Q: The target is a bacterial DUF2188 domain-containing protein, shown here perhaps as only one domain. Both the structures and the effects discussed come from prediction models, not measurements, and may not reflect real binding.
Target sequence: MTNSYAPEVQCDHSGKWYGNALRFASESEAQKNVRDLASRWTLVHNTRVVPSEDPPNYRWDDTLGLVRITGGDDKHVAPDHTATL
Starting nanobody, with both chains numbered sequentially: QVQLVESGGGLVQAGGSLRLSCAASGRTFDIIVMGWFRQAQGKEREFVATISWSDGTTYYTNSVKGRFTISRDDATNTVYLQMNSLKPEDTAIYYCAAIALRRDSYGRPLDPSEYWGQGTQVTVSS

Structure prediction before any mutation:
Amino acid sequence: MTNSYAPEVQCDHSGKWYGNALRFASESEAQKNVRDLASRWTLVHNTRVVPSEDPPNYRWDDTLGLVRITGGDDKHVAPDHTATL
Amino acid sequence: QVQLVESGGGLVQAGGSLRLSCAASGRTFDIIVMGWFRQAQGKEREFVATISWSDGTTYYTNSVKGRFTISRDDATNTVYLQMNSLKPEDTAIYYCAAIALRRDSYGRPLDPSEYWGQGTQVTVSS
């Protein structure tokens, strides 16, 4: 059962994929996040997005980047950029 | 946060050897991977070598294979680059890089970050 999409990277040539805590509601958002991360992190040499059963916790805004989802549609909650790989 | 401190750079004749060290320090963290990049004057930074903390896998750019050896010391979170049979084209600033998973004061994992040292100059004279 897919509830979210998670970014993953390879960074050590072991064949292992490393994830983080970010969970996006759409595959497109997760792909934008992992592409942005790979553009900034020199050690990353592969990226992917995998389905997850975890609930979403972030969305990707084309201007702001990461924006935390806080319990529904509270428009007064400021964006939170603390969960970057 | 994690700090990376390189040492061991210097001037050496072609055919000689140097050993670079990079020590990671800071608050509680787990290293995922450490490695070396280099940048010669007027050129883009290039990958040299990495070592995985998960299983010890090493990986080298083709131009250094057989001459350079990367190794690690888990107890001190230190990576070494033994550089043998040095050539003038190895002259560059060598940068240590790492991806590390940080932990809070309760030992819970925080998201990983990529860290860089300030670099150490290696000059190989002909």
Trial 1 makes Val33→Asn/Ile99→Glu in the starting design, the first running best. What does the pair do?

A: It is expected to hurt binding, so the starting design stays. In the binder, Val33 (CDR1) rests against the target's Cys11 and Asp12, while Ile99 (CDR3) lies against Cys11, Trp41 and Leu43. The model places neither new side chain reliably. A likely reason is that polar Asn and charged Glu suit these largely nonpolar contacts poorly, though the pair doesn't show which change costs more.

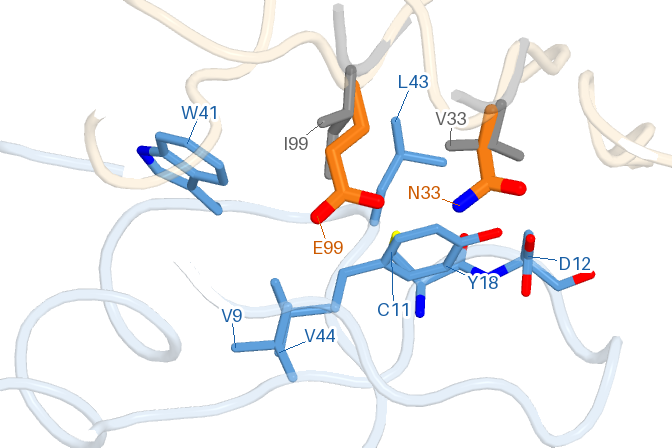
Val33→Asn/Ile99→Glu laid onto the earlier pose, near target residues Cys11, Asp12, Trp41 and Leu43; old side chains are gray, new ones orange and the target's blue. Throughout, dashed lines are the polar contacts of just the one model drawn; the text follows the consensus of the predictions, so the two can differ.

Q: Trial 2 changes one CDR2 residue of the starting design, Ser52→Gly. How does it fare?

A: Predicted affinity is lower, and the change is dropped. The binder's Ser52 hydrogen-bonds to the target's Asp12 and also sits against it. Gly has no side chain with which to keep that bond, which probably accounts for the loss. The model gives no dependable new contacts here.

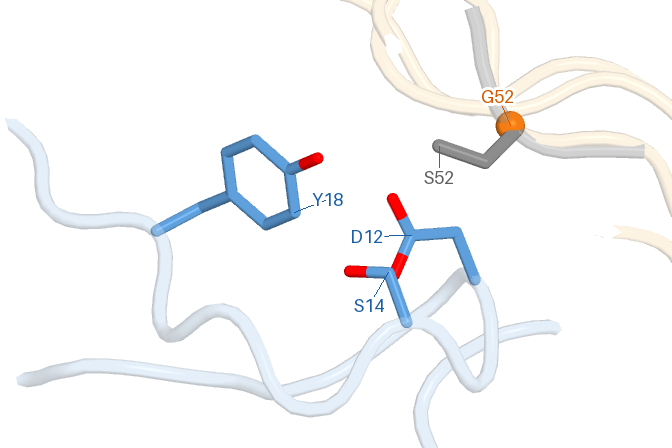
Ser52→Gly laid onto the earlier pose, with target residues Asp12, Ser14 and Tyr18.

Q: In trial 3 the same position gets a long side chain instead: Ser52→Met, again in the starting design. What is predicted?

A: The variant is inferior by the score, and the running best is unchanged. The binder's Met52 can't be placed with confidence. It is much larger than Ser but lacks the hydroxyl, so the hydrogen bond to the target's Asp12 is probably lost here too. Added nonpolar bulk doesn't appear to make up for it.

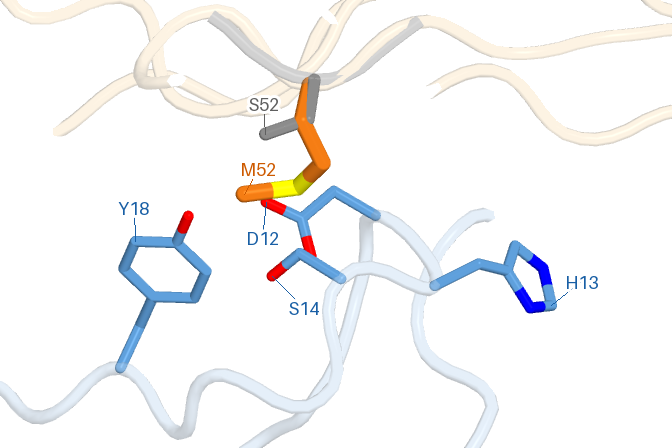
Ser52→Met laid onto the earlier pose, with target residues Asp12, His13, Ser14 and Tyr18.

Q: Trial 4 combines a CDR2 and a CDR3 change, Tyr59→Phe/Asp111→Glu. Does the starting design gain or lose?

A: Neither: predicted binding is essentially unchanged, so the pair isn't carried forward. The binder's residue 59 lies against the target's His13 as either Tyr or Phe, which suggests that the ring matters more there than the hydroxyl. Asp111 makes only faint contact with Ala83, Thr84 and Leu85 of the target, whereas the longer Glu111 reaches Leu37 and Leu66. Those new contacts bring no clear predicted benefit in this setting.

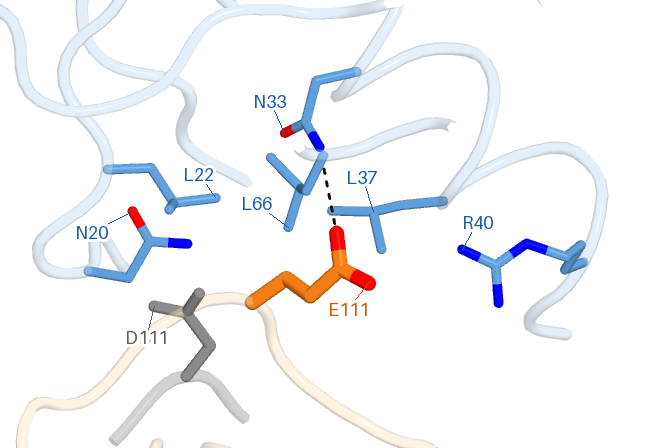
Asp111→Glu, with the old binder laid onto the new pose, near target residues Leu37, Arg40 and Leu66.

Q: Trial 5 makes three changes to the starting design: Ser52→Ala/Ser54→Tyr in CDR2 and Ile99→Val in CDR3. What happens?

A: The trio is predicted to destabilize the complex, and the starting design remains the running best. Before the change, the binder's Ser52 bonds to the target's Asp12, Ser54 bonds to Tyr18, and Ile99 lies against Cys11, Trp41 and Leu43. None of the replacements is placed reliably. Ala52 has no hydroxyl to keep the Asp12 bond, which probably contributes, but the shares of Tyr54 and Val99 can't be separated.

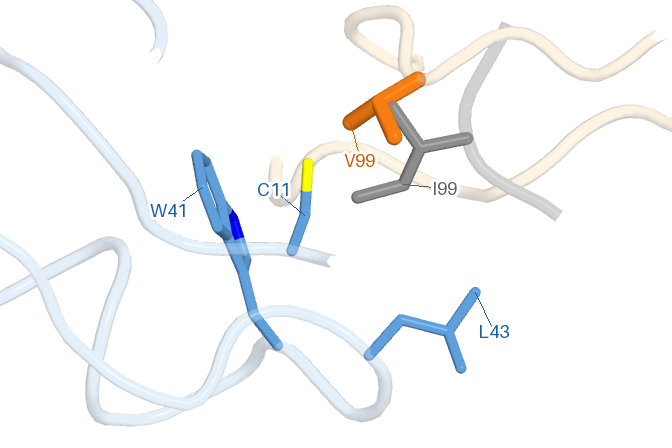
Ile99→Val beside target residues Cys11, Trp41 and Leu43.

Q: Trial 6 is a small CDR3 change to the starting design, Ser113→Thr. Does one extra methyl group matter?

A: It is expected to help, and Ser113→Thr becomes part of the running best. The contacts don't explain why: the binder's residue 113 only grazes the target's Trp41 both before and after. The predicted pose does shift, so the benefit may be indirect.

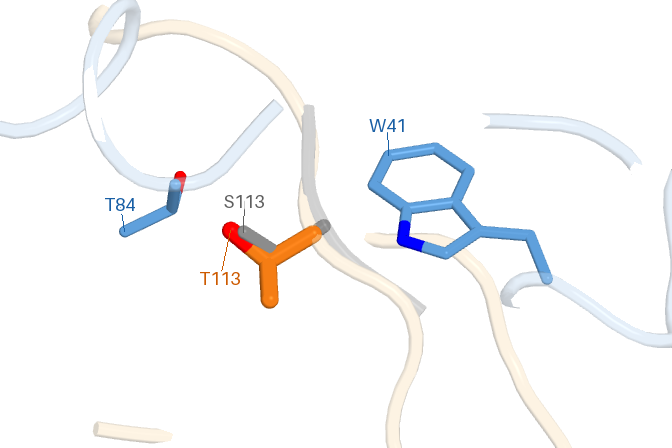
Ser113→Thr near target residues Trp41 and Thr84.

Q: Trial 7 starts from that Thr113 design and makes Tyr59→Phe/Leu101→Asp. How does the pair compare?

A: It compares badly: predicted binding is reduced, and the Thr113 design stays in place. The binder's Tyr59 (CDR2) lies against the target's His13, while Leu101 (CDR3) has no steady target contact. With neither new side chain confidently placed, the contacts don't explain the loss or assign it to one change.

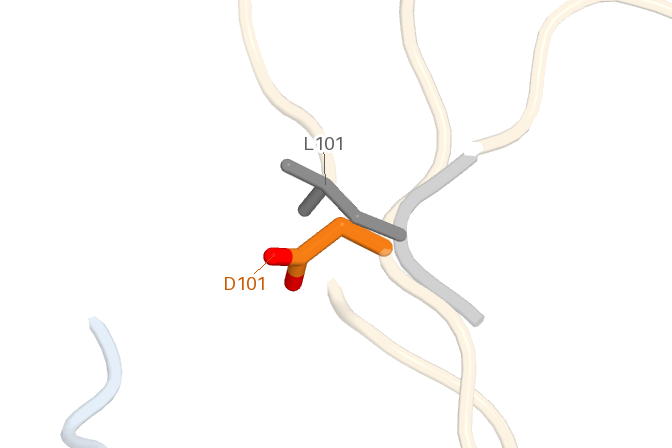
Leu101→Asp laid onto the earlier pose, where no target residue is close enough to be drawn.

Q: Trial 8 turns to another CDR3 residue of the running best, with Glu114→Thr. What does that do?

A: It is expected to hurt badly, and it is rejected. The binder's Glu114 rests against the target's Trp41 and Leu43, and its side chain hydrogen-bonds to the backbone of Thr42 and Leu43. Thr is shorter and uncharged, so it probably can't replace those contacts. The model offers no trustworthy alternative for it.

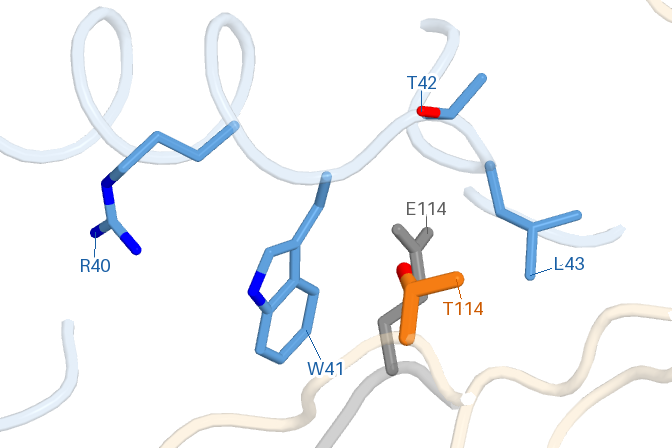
Glu114→Thr laid onto the earlier pose, with target residues Arg40, Trp41, Thr42 and Leu43.

Q: Trial 9 tests Leu101→Asp by itself in the running best. What is the effect without a change at 59?

A: A large drop in predicted affinity, so the running best keeps Leu101. This shows that the CDR3 change is unfavorable in this design even without Phe59. The reason stays unclear, since Leu101 has no steady contact with the target and Asp101 has no reliable placement.

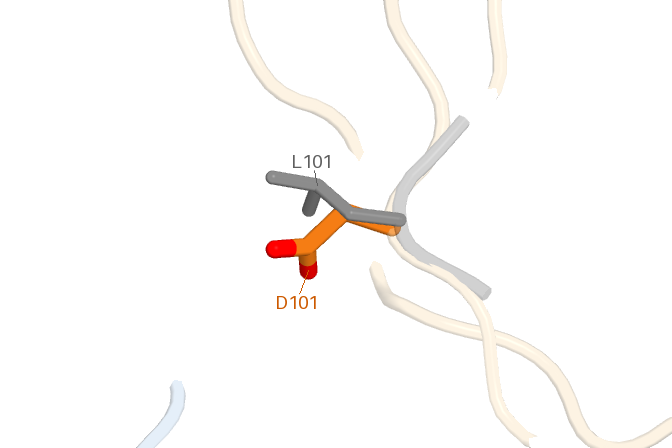
Leu101→Asp alone, laid onto the earlier pose, with no target residue close enough to be drawn.

Q: In trial 10 a CDR2 residue of the running best grows much larger, Thr50→Tyr. Is there room for it?

A: Apparently not: the variant is far inferior by the score, and Thr50 is retained. In the binder, Thr50 makes only light contact with the target's His13 and Leu43. The bulky Tyr ring may not fit this part of the interface, although its position is too uncertain to confirm a clash.

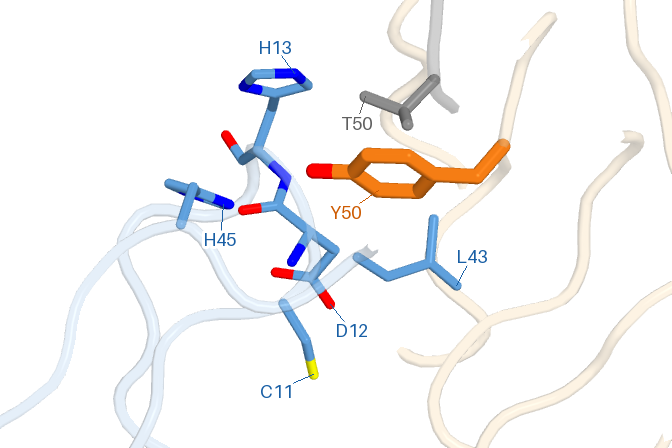
Thr50→Tyr near target residues Cys11, Asp12, His13 and Leu43.

Q: Trial 11 applies Tyr59→Phe/Arg108→Trp to the running best. What does the new CDR3 Trp bring?

A: New contacts, but the pair is still expected to hurt, and it isn't kept. The binder's Arg108 has no steady target contact, while Trp108 settles against the target's Asp73 and Asp74. Phe59 keeps its contact with His13. The pose shifts: Ser54 and Asp55 of the binder now engage the target's Lys16, and Ile32 meets Cys11, but Ala97 loses Leu43 and Ile99 loses Trp41. The lost nonpolar contacts may outweigh the gains.

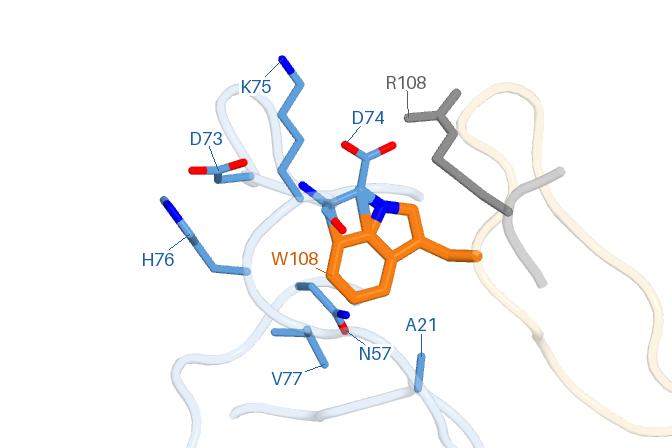
Arg108→Trp, with the old binder laid onto the new pose, near target residues Ala21, Asp73, Asp74 and Lys75.

Q: Trial 12 makes a conservative CDR1 change in the running best, Val33→Ile. Does it behave like Val?

A: No, it is predicted to destabilize the complex strongly, and Val33 stays. In the binder, Val33 sits against the target's Cys11 and Asp12. Ile is also nonpolar but slightly larger, so a tight fit is a plausible reason. Its new contacts can't be read with confidence.

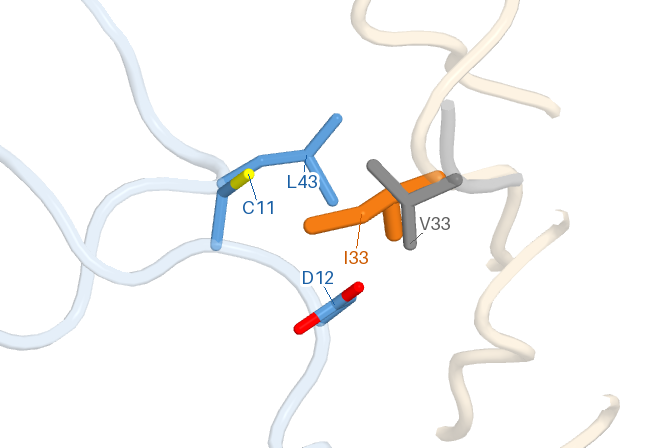
Val33→Ile laid onto the earlier pose, with target residues Cys11, Asp12 and Leu43.

Q: Trial 13 goes the other way at position 50 of the running best, with Thr50→Gly. Is a smaller residue accepted?

A: It isn't: predicted binding falls far below that of the running best, which is left as it was. The binder's Thr50 touches the target's His13 and Leu43 only lightly, so lost contact alone hardly explains so large an effect. Since the much larger Tyr also fails here, a side chain of intermediate size may be needed.

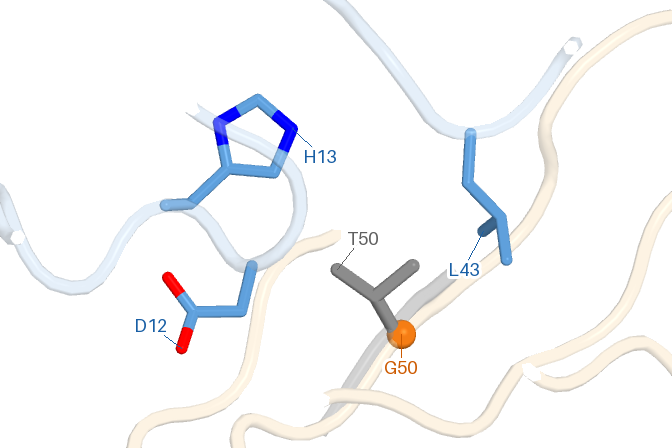
Thr50→Gly laid onto the earlier pose, with target residues Asp12, His13 and Leu43.

Q: Trial 14 puts three nonpolar residues into the running best: Thr50→Leu in CDR2 and Ile99→Trp/Glu114→Leu in CDR3. Does greasier mean better?

A: Not here. The trio is expected to hurt severely and is discarded. In the binder, Ile99 already lies against the target's Cys11, Trp41 and Leu43, while Glu114 bonds to the backbone of Thr42 and Leu43. Leu114 can't make such side-chain hydrogen bonds, a likely part of the cost. The effects of Leu50 and Trp99 can't be singled out, and none of the three is placed reliably.

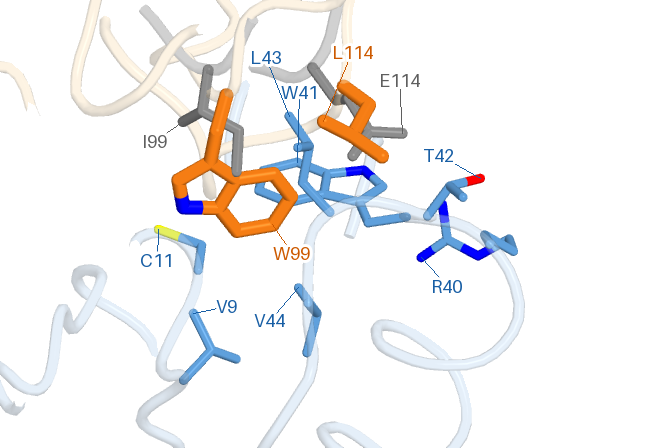
Ile99→Trp/Glu114→Leu laid onto the earlier pose, near target residues Cys11, Trp41, Thr42 and Leu43.

Q: Trial 15 reverses a charge in CDR3 of the running best, Asp111→Lys. What follows?

A: Predicted affinity is much lower, and Asp111 remains. In the running best this binder residue sits against the target's Asn20, with the target's Arg40 in the same neighborhood. A positive Lys would probably be repelled by Arg40, though the model can't place it firmly.

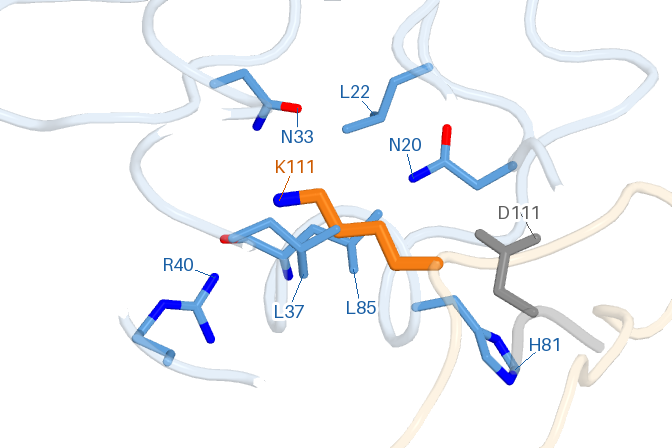
Asp111→Lys laid onto the earlier pose, with target residues Asn20, Leu37 and Arg40.

Q: Trial 16 makes Tyr59→Phe/Arg108→Trp/Asp111→Glu in the running best, so it is trial 11 plus a change at 111. Does the addition alter the result?

A: It does: the trio is superior by the score, and all three changes join Thr113 in the running best. The binder's Glu111 now forms a salt bridge with the target's Arg40 and lies against Leu37, where Asp111 had met Asn20. Trp108 contacts Ala21, Asp74, Lys75 and Val77, and Phe59 stays on His13. As in trial 11, Ser54 and Asp55 engage Lys16 and Ile32 meets Cys11, while Ala97 loses Leu43 and Trp116 loses Thr42. Because trial 11 lacks only Glu111, that residue appears to make the difference in this combination, probably through its opposite charge to Arg40. In trial 4, without Trp108, it brought no clear gain.

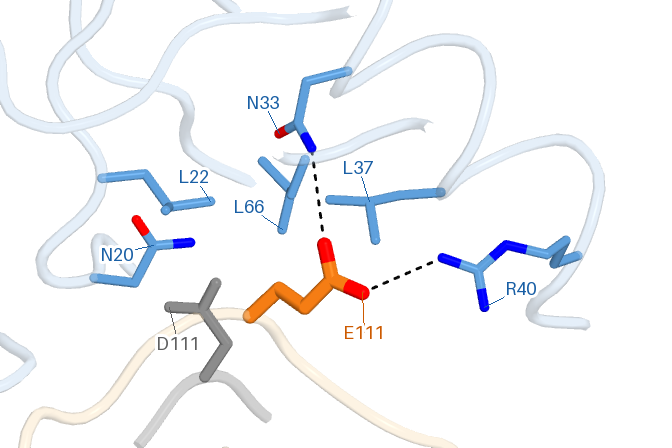
Asp111→Glu, with the old binder laid onto the new pose, near target residues Asn20, Leu37, Arg40 and Leu66.

Q: Trial 17 applies Thr28→Asn in CDR1 and Leu101→Asp in CDR3 to this new running best. How does Asp101 fare in the changed setting?

A: This time the pair is predicted to stabilize the complex, and both changes are carried forward. The binder's Leu101 had rested against the target's His81. Asp101 instead meets Asn20 and Ala21, and its side chain hydrogen-bonds to the backbone of Ala21. Residue 28 has no steady target contact before or after. The pose shifts too: Ile32 moves from Cys11 to Asn20, Val33 from Cys11 and Asp12 to Tyr18, and Phe47 gains Asp12. The polar contacts of Asp101 may explain the gain, but no trial separates it from Asn28.

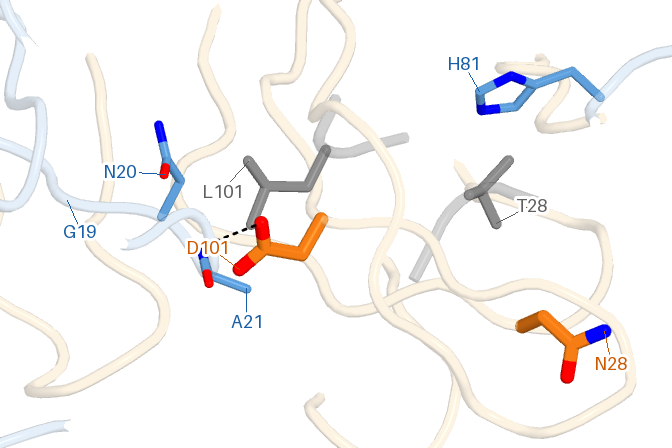
Thr28→Asn/Leu101→Asp near target residues Gly19, Asn20, Ala21 and His81.

Q: Trial 18 takes that design and makes Asp55→Asn in CDR2 and Tyr106→Ser in CDR3. What is the prediction?

A: The pair is expected to hurt, so neither change is kept. The binder's Asp55 forms a salt bridge with the target's Lys16, and neutral Asn55 only brushes against that residue. Losing the charge pair is a likely cause. Tyr106 has slight contact with His76, and Ser106 has slight contact with Arg68, so its share remains unknown.

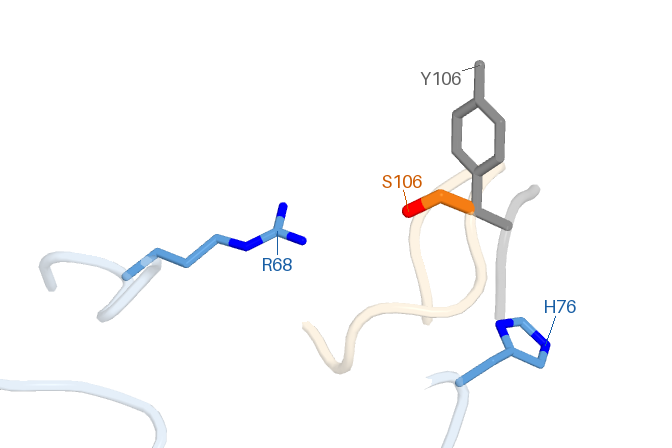
Tyr106→Ser near target residues Arg68 and His76.

Q: Which design is the overall best, and how far is it from the start?

A: It is the design from trial 17, with Thr28→Asn/Tyr59→Phe/Leu101→Asp/Arg108→Trp/Asp111→Glu/Ser113→Thr. Its predicted binding is far better than that of the starting design, although the model is only moderately confident in the interface.
Final design: QVQLVESGGGLVQAGGSLRLSCAASGRNFDIIVMGWFRQAQGKEREFVATISWSDGTTFYTNSVKGRFTISRDDATNTVYLQMNSLKPEDTAIYYCAAIADRRDSYGWPLEPTEYWGQGTQVTVSS

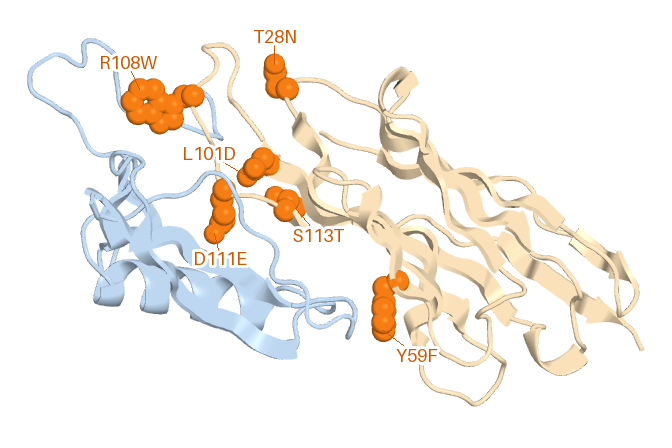
The whole final complex, with the target pale blue, the binder pale orange and the side chains that differ from the start shown as orange spheres.

Q: What, then, does this target want from a binder?

A: The predictions favor a nonpolar core with well-placed charges around it. At the core, the binder's Ile99 lies against the target's Cys11, Trp41 and Leu43. Every trial that replaced it did worse, but always alongside other changes. Glu114 should stay: its side chain bonds to the target around Thr42 and Leu43, and Thr alone costs a great deal.

CDR2 and CDR1 call for restraint. Position 50 favors Thr, which hydrogen-bonds to the target's Asp12 in the final model; both Tyr and Gly hurt badly. Ser52 is worth keeping, since Gly and Met each lower the prediction, even though its final contact is with Lys16 rather than Asp12. Val33 should not become Ile, and Asn looks unpromising, though it was tried only with Glu99. An aromatic residue at 59 suits His13, with or without the hydroxyl.

Negative charge pays where the target is positive. Asp55 pairs with Lys16, although its loss was tested only together with Tyr106→Ser. Glu111 pairs with Arg40 despite the target's acidic Asp36 nearby, and Lys at 111 is strongly disfavored.

Context matters as well. Trp108 is favored alongside Glu111, but not in the pair that lacked it. Asp101 hurts in the earlier design, yet belongs to a favorable pair once the pose has changed. Thr113 is favored for reasons the contacts don't reveal. What to avoid, then, is extra bulk at 33 or 50, loss of the polar groups at 52 and 114, positive charge at 111, and the assumption that a change rejected in one pose will fail in every other.